# A minibinder against a Bizionia AraC family regulator

The target is an AraC family transcriptional regulator from Bizionia, possibly just one of its domains.

Target sequence: MNMLHNIAQGLEHSEQIVLKNLFNSESSNLTAVSLKREVILPKRIASTKTKILVVKGEIDFNMEGQSFRLAMFDTYNVPLEQAYCIQAYNDAVFLVLAEH

Starting binder: MKIIASRFTIPDPYGKISLSDAFQAFLDEIEEILKELGARLNYTIRIPREDGFIIVIVEIESDPELAREILSEVAKRLGVEEEPLN

Backbone model:
């Protein structure tokens, strides 16, 4: 069973936010997040090297003084120690890869 | 290894509690507890749509005794009602 498929199904069943660890090792962590349209993943700070990959829908990536849209299959390297938040523009799923 | 889950209920009769803020509180607390334990565990946080309440479901894949300790500690730290699901 595909874990991304299961998370996307949550959006169809009215889940507002789902966060699921897909992989967690000594060197890295991979997390999938789904957000219903307009739902906000609240402010976080990237304390280690972090990359975001959008796999469904579109998200707005917001930092102080900077905001931009990430679409399906876009990637973005999150600046270290920068506070950010993410708002789903439409029903969205993205991956967060963090190094340790 | 099993998947151990609990439902946490936050009453919100006045509709004042932000779903995003509740999610943040749970995420922060779970990550803090795992850091204190030196543990690397797979977990899931789900927030379904619900009127009058904020419902947070947390699932932890670990030894059941450890998962129950983490879930109980989350409830204690956040001052919320916990209902074990299994």
């Amino acid at each position: 069973m595909n874990m991304l498929h299961n998370i996307a199904q949550g959006l169809e069943h009215s889940e507002q936010i789902v966060l699921k660890n897909l992989f967690n090792s000594e060197s890295s962590n991979l997390t999938a997040v789904s957000l219903k349209r307009e739902v906000i993943l609240p402010k976080r700070i990237a304390s280690t090297k972090t990359k975001i990959l959008v796999v469904k829908g579109e998200i707005d990536f917001n930092m102080e003084g900077q905001s931009f849209r990430l679409a399906m299959f876009d990637t973005y390297n999150v600046p270290l120690e920068q506070a950010y938040c993410i708002q789903a523009y439409n029903d969205a799923v993205f991956l967060v890869l963090a190094e340790h | 290894m099993k998947i151990i889950a609990s439902r946490f209920t936050i009453p919100d009769p006045y509709g004042k509690i932000s779903l995003s803020d509740a999610f943040q509180a749970f995420l922060d607390e779970i990550e803090e507890i795992l850091k204190e334990l030196g543990a690397r565990l797979n977990y899931t946080i789900r927030i379904p749509r619900e009127d009058g309440f904020i419902i947070v479901i947390v699932e932890i894949e670990s030894d059941p005794e450890l998962a129950r300790e983490i879930l109980s500690e989350v409830a204690k730290r956040l001052g919320v009602e916990e209902e074990p699901l299994n």

Every structure and outcome here reflects a computer prediction of the interface, not a laboratory measurement.

## The helix 1 face and the loop before strand 2

Round 1 makes p.Phe23Met + p.Asn42Tyr in the binder. Phe23, on helix 1, packs against target Ile17, Leu19, Leu41 and Pro42, while loop residue Asn42 touches target Asn21. The pair appears highly detrimental to predicted binding. No reliable pose emerges. Flexible methionine may fill the hydrophobic patch less well than a ring, though either edit could be responsible.

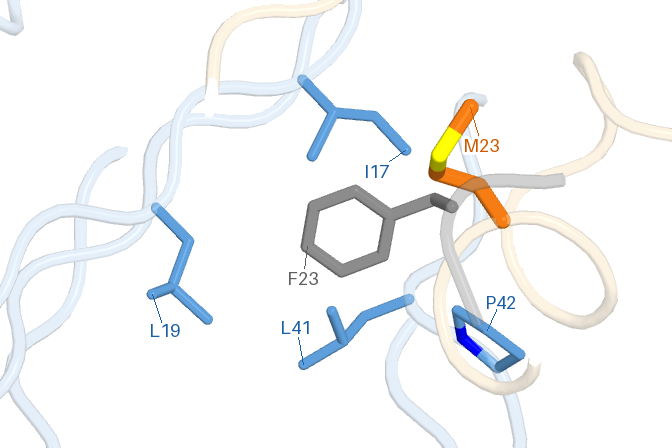
p.Phe23Met laid onto the incumbent's pose near target Ile17, Leu19, Leu41 and Pro42, with the old side chain gray, the new one orange and target residues blue. These views use one predicted model apiece and draw its polar contacts as dashes; the text goes by what most predictions agree on, which may be fewer bonds.

Round 2 tries p.Phe23Ala + p.Arg40Gln, changing that ring and a loop arginine lying against target Asn24, Ser25 and Glu26. For this pair, predicted binding is much lower. Ala23 reaches only target Ile17, and Gln40 only target Ser25. Both smaller side chains probably leave surface uncovered.

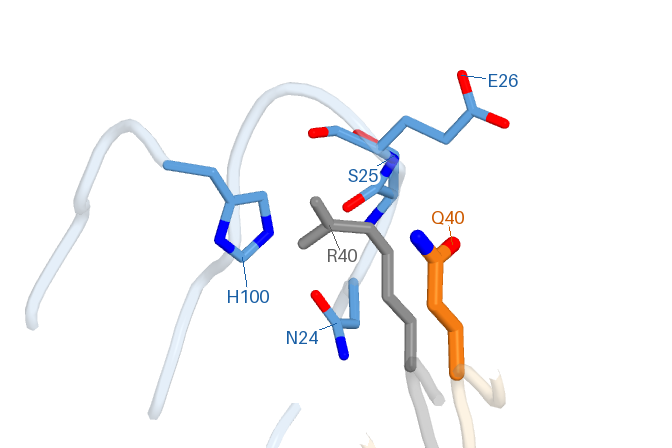
p.Arg40Gln with target Asn24, Ser25 and Glu26.

Round 3 is p.Asn42Asp + p.Thr44Ala. Asn42 touches target Asn21; Thr44, on strand 2, packs and hydrogen-bonds with target Lys20. Under this variant, interaction is expected to be strongly disfavoured. Its placement is uncertain, though alanine necessarily lacks threonine's hydroxyl.

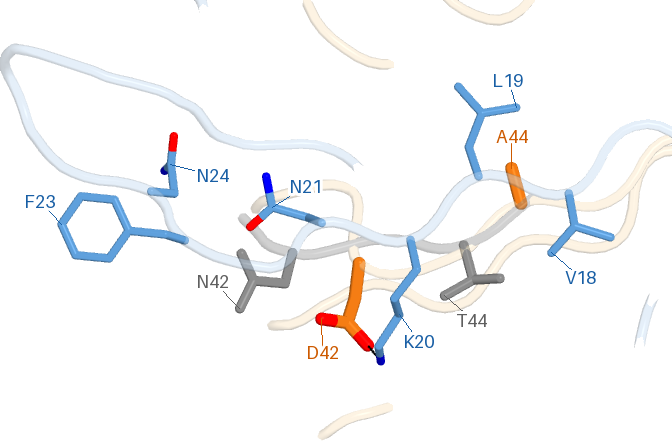
p.Asn42Asp + p.Thr44Ala with target Lys20 and Asn21.

Round 4, p.Arg40Leu + p.Thr44Asn, alters the residues facing target Asn24 to Glu26 and Lys20. It appears detrimental to modelled binding. Leu40 loses target Asn24, and Asn44 hydrogen-bonds to the backbone of target Asn21 instead of Lys20. Leucine may be a poor match for this polar stretch.

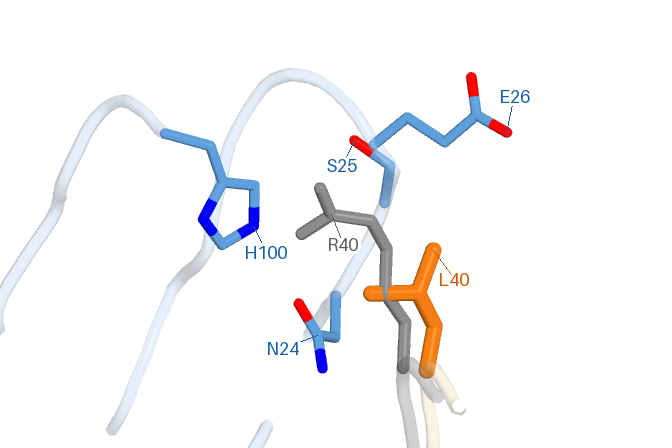
p.Arg40Leu with target Asn24, Ser25 and Glu26.

## Helix 1 and the neighbouring strand

Round 5 introduces p.Leu27Asp + p.Arg49Gln. Leu27, on helix 1, packs against target Leu19. Arg49, on strand 2, touches target Gln16 and shares a backbone hydrogen bond with target Ser14. For these edits, computed binding is lower. Asp27 trades its packing for a salt bridge to target Arg44, and Gln49 loses the backbone bond. The new charge pair apparently cannot offset the losses.

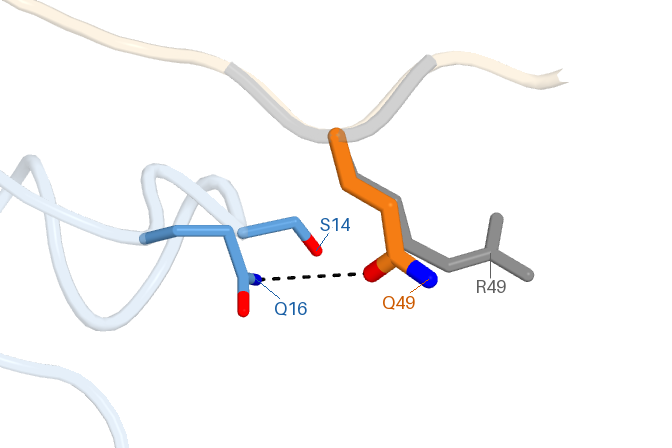
p.Arg49Gln with target Ser14 and Gln16.

Round 6 is p.Leu27Tyr + p.Arg46Tyr. Leu27 rests on target Leu19; Arg46, on strand 2, packs against target Glu15 and Val18 and forms a salt bridge with Glu15. Under this variant, modelled interaction is heavily disfavoured. No dependable pose results, perhaps because the rings are hard to accommodate.

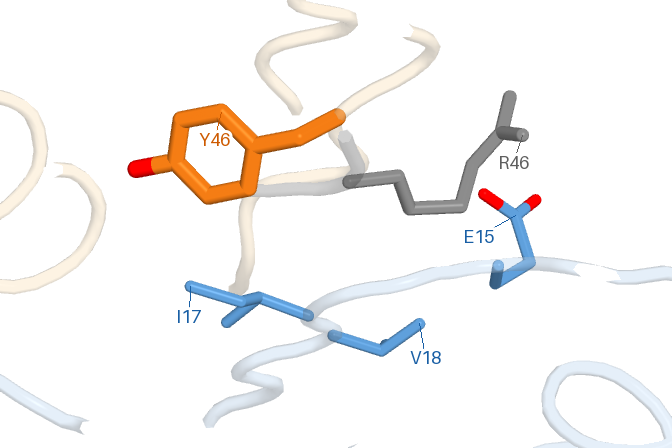
p.Arg46Tyr laid onto the incumbent's pose near target Glu15, Ile17 and Val18.

Round 7 applies p.Gln24Leu + p.Glu31Lys to helix 1, where Gln24 touches target Pro42 and Glu31 has no steady partner. The pair appears very detrimental to predicted binding. The binder cannot be placed reliably. Added positive charge might be unwelcome near target Lys43 and Arg44.

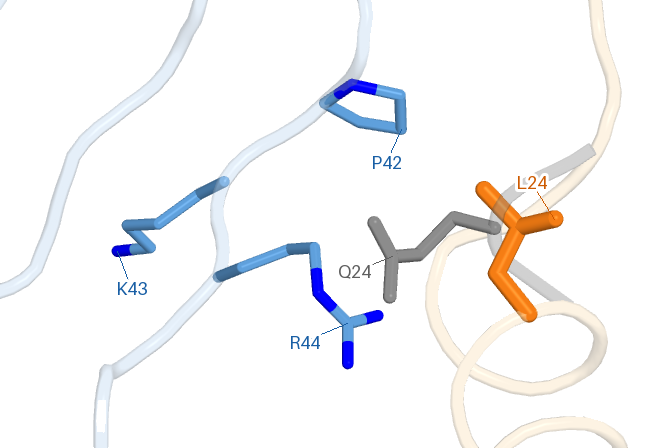
p.Gln24Leu laid onto the incumbent's pose near target Pro42, Lys43 and Arg44.

Round 8, p.Glu31Pro + p.Ile45Leu, changes the same non-contacting glutamate and a strand 2 residue whose backbone pairs with target Leu19. For this combination, expected binding is far lower. The pairing survives, but binder Phe23 loses target Leu41, and binder Arg49 loses target Ser14 and Gln16. Proline may distort helix 1, with effects at a distance.

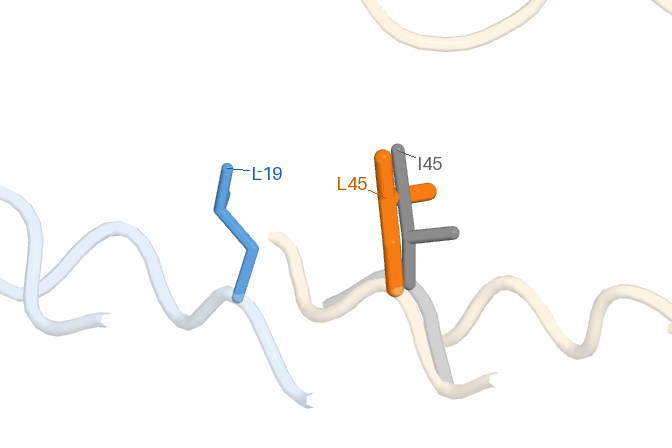
p.Ile45Leu with target Leu19.

Round 9 tests p.Ser20Leu + p.Phe23Ile. Ser20, on helix 1, hydrogen-bonds to the backbone of target Ile40 and touches target Pro42, beside the patch under Phe23. Under these edits, predicted interaction is disfavoured. Leu20 packs on both of serine's partners but cannot make the bond, and Ile23 retains only target Pro42. Extra packing by binder Ile45 and Ile47 seemingly fails to compensate.

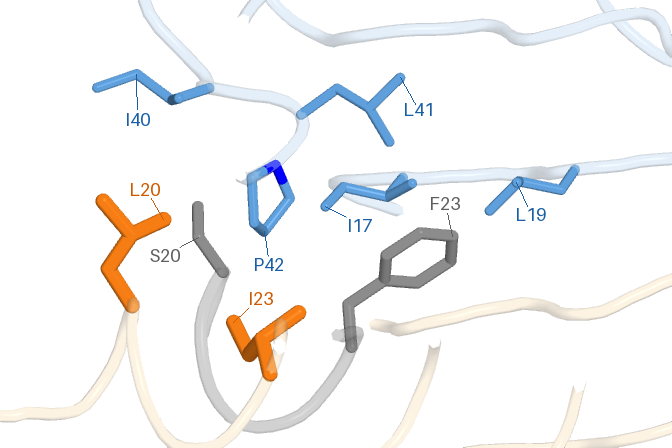
p.Ser20Leu + p.Phe23Ile with target Ile17, Leu19, Ile40, Leu41 and Pro42.

## Strand 2 and its surroundings

Round 10 is p.Tyr43Gln + p.Arg46Ile. Tyr43 packs and pairs backbones with target Asn21, while Arg46 contacts target Glu15 and Val18. The pair appears strongly detrimental to computed binding. The pose shifts: Gln43 moves to target Val18 and Lys20, Ile46 pairs with target Ile17, and binder Ser20 loses its hydrogen bond. This suggests a slipped strand register that also dislodges the helix.

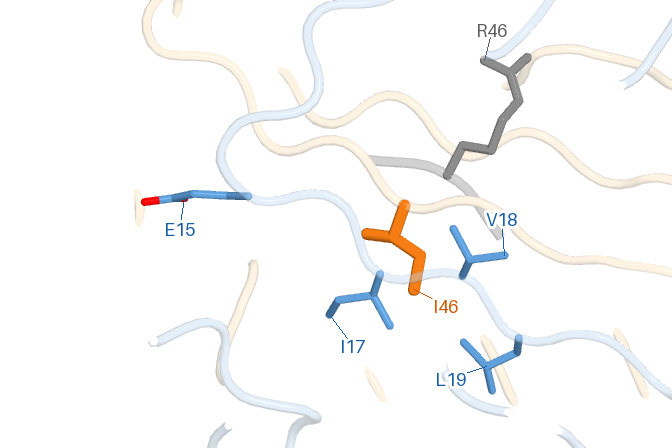
p.Arg46Ile with target Glu15, Ile17, Val18 and Leu19.

Round 11 combines p.Thr44Ala + p.Arg46Ile, at the residues facing target Lys20, Glu15 and Val18. For this pair, modelled binding is much lower. No trustworthy pose is found; removing polar groups from both sites may leave the strand poorly positioned.

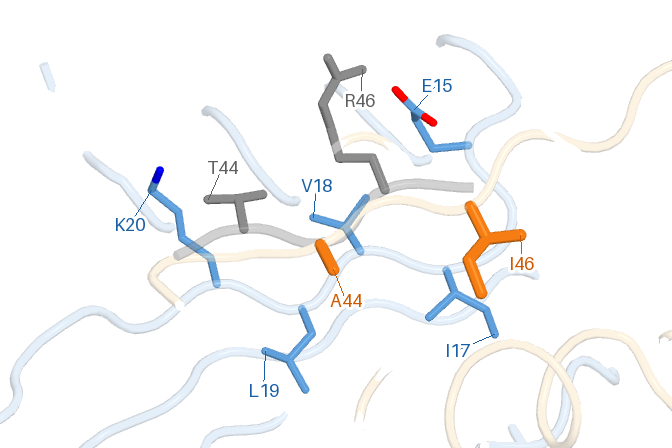
p.Thr44Ala + p.Arg46Ile laid onto the incumbent's pose near target Glu15, Val18 and Lys20.

Round 12, p.Phe23Leu + p.Arg46Val, replaces the ring on the hydrophobic patch and the partner of target Glu15. Under this variant, interaction is predicted to be sharply disfavoured. The pose is unresolved, but the result fits the idea that the patch prefers a broad ring.

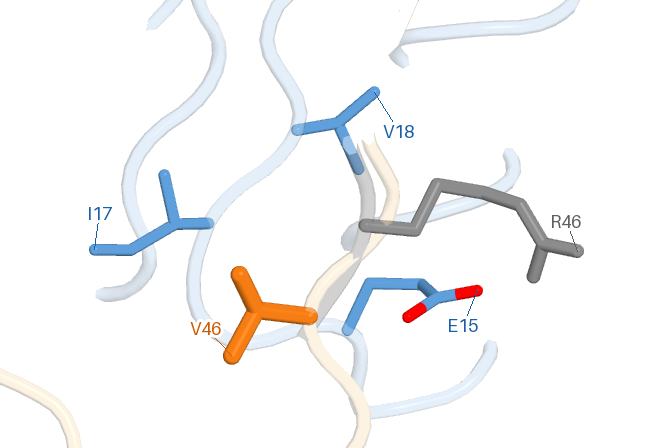
p.Arg46Val laid onto the incumbent's pose near target Glu15, Ile17 and Val18.

Round 13 makes p.Arg40Asn + p.Thr44Asp, again opposite target Asn24 to Glu26 and Lys20. It appears detrimental to predicted binding. Asp44 gains a salt bridge to target Lys20 and a hydrogen bond to the backbone of target Asn21, but Asn40 has just a hydrogen bond to target Asn24. Lost loop coverage may outweigh these gains.

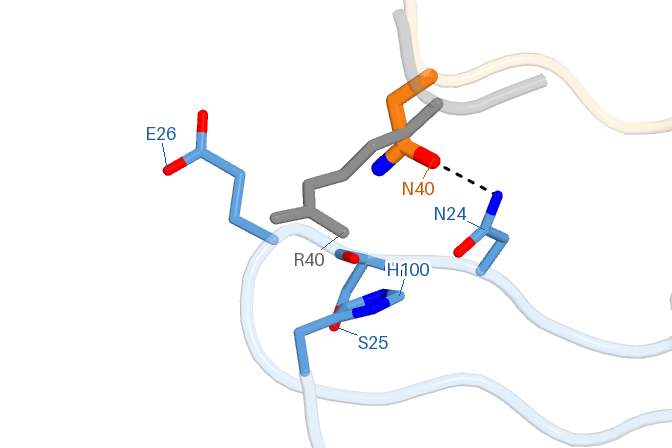
p.Arg40Asn with target Asn24, Ser25 and Glu26.

Round 14 is p.Arg46Tyr + p.Ile47Asn. Arg46 contacts target Glu15 and Val18, and Ile47 pairs backbones with target Gln16 and Ile17. For these edits, computed binding is far lower. No convincing pose forms. Asparagine favours strands less than isoleucine, which may weaken the pairing.

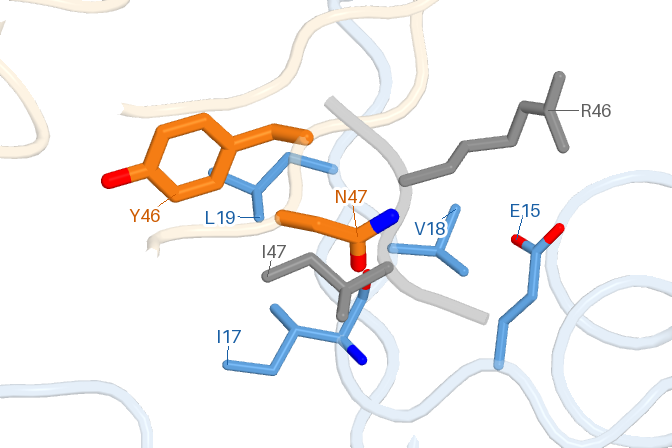
p.Arg46Tyr + p.Ile47Asn with target Glu15, Ile17, Val18 and Leu19.

## Around the target's His13 to Val18 stretch

Round 15 tries p.Pro48Tyr + p.Ile57Leu. Pro48, on strand 2, only grazes target Ser14, Glu15 and Gln16; Ile57, on strand 3, makes no lasting target contact. Under this variant, predicted interaction is favoured, and it becomes the incumbent with both edits.

Tyr48 packs against target His13 and Gln16, while Leu57 still has no partner. Binder Arg46 exchanges its bridge to target Glu15 for a hydrogen bond to target Gln16, and binder Ile47 packs on target Ile17 but loses its backbone bond to Gln16. Tyrosine's larger surface and more strand-compatible backbone plausibly help, although neither edit is tested alone.

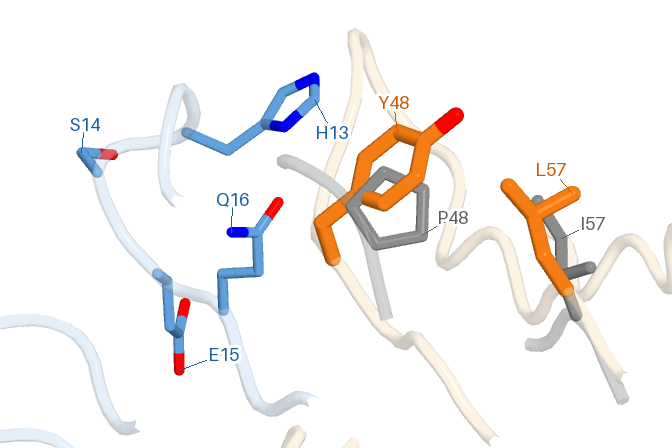
p.Pro48Tyr + p.Ile57Leu with target His13, Ser14, Glu15 and Gln16.

Round 16 adds p.Ile45Trp + p.Ile47Leu to this incumbent. Ile45 pairs with target Leu19; Ile47 pairs and packs with target Ile17. The edits appear highly detrimental to modelled binding. Those contacts persist and Trp45 packs on target Leu19, but binder Leu27 loses that same residue and binder Thr44 loses its hydrogen bond. The bulky indole may crowd its neighbours.

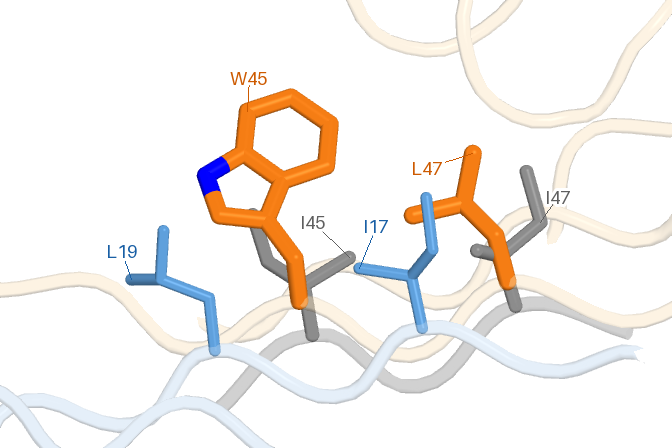
p.Ile45Trp + p.Ile47Leu with target Ile17 and Leu19.

Round 17 is p.Arg49Gln + p.Glu50Gln. In the incumbent, Arg49 forms a salt bridge with target Glu15, and Glu50 brushes target His13. For this pair, predicted binding is lower. Neither glutamine holds a steady contact, and binder Tyr48 loses target His13. Binder Arg46 regains the bridge to Glu15, but this end of the strand probably becomes less well anchored.

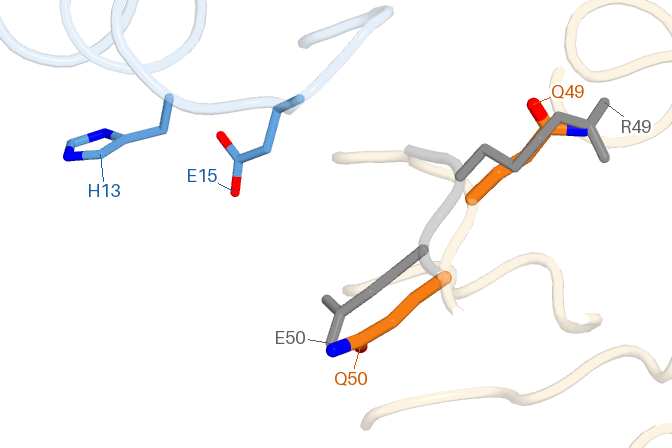
p.Arg49Gln + p.Glu50Gln with target His13 and Glu15.

Round 18 makes p.Leu27Glu + p.Arg46Thr. Leu27 packs on target Leu19. Arg46 now hydrogen-bonds to target Gln16 and the Gly10 backbone, bridges to target Glu12 and touches target Val18. Under this variant, interaction is expected to be favoured, and both edits carry forward.

Glu27 forms a salt bridge with target Arg44, and binder Gln24 gains a hydrogen bond to the backbone of target Lys43. Thr46 keeps only target Val18, and binder Thr44 loses its hydrogen bond. Arg46 may be dispensable once Arg49 serves target Glu15. Asp27 made the same bridge as Glu27 in round 5, so the different outcome could reflect side-chain length, the accompanying edit or the changed incumbent.

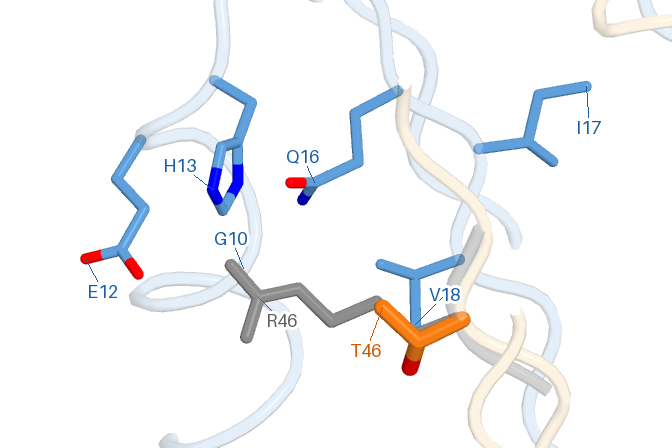
p.Arg46Thr with target Gly10, Glu12, Gln16 and Val18.

## What the target wants from a binder

The best design carries p.Leu27Glu + p.Arg46Thr + p.Pro48Tyr + p.Ile57Leu. Its interface is confidently modelled, and its predicted binding is far better than the starting binder's.

Final binder: MKIIASRFTIPDPYGKISLSDAFQAFEDEIEEILKELGARLNYTITIYREDGFIIVLVEIESDPELAREILSEVAKRLGVEEEPLN

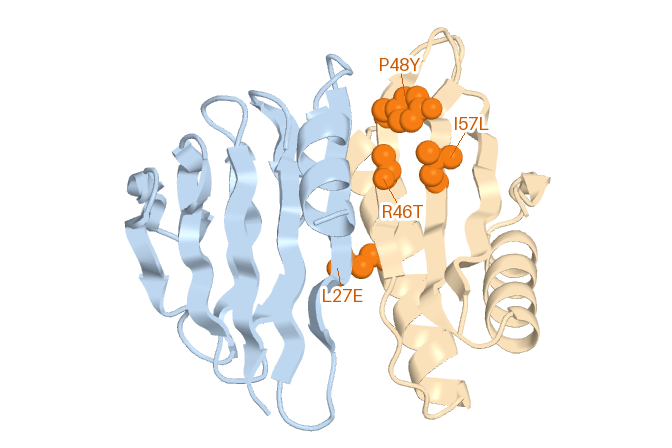
The final complex, with the target pale blue, the binder pale orange and side chains that differ from the start as orange spheres.

Since all edits come in pairs, preferences at single positions remain inferences. The predictions favour a binder strand whose Tyr43, Ile45 and Ile47 pair backbones with target Asn21, Leu19 and Ile17. Along it, they favour small, branched threonines at 44 and 46, an aromatic at 48 against target His13 and Gln16, and a positive charge at 49 for target Glu15. In the binder's preceding loop, they favour keeping the long, polar Arg40 and Asn42.

On helix 1, they favour Phe23 over the hydrophobic patch, polar Ser20 and Gln24 bonding to the target backbone, and glutamate at 27 facing target Arg44. They argue against shrinking binder Phe23 or Arg40, putting proline in helix 1, adding bulk at 45 or neutralising 49. A new salt bridge alone does not ensure better predicted binding.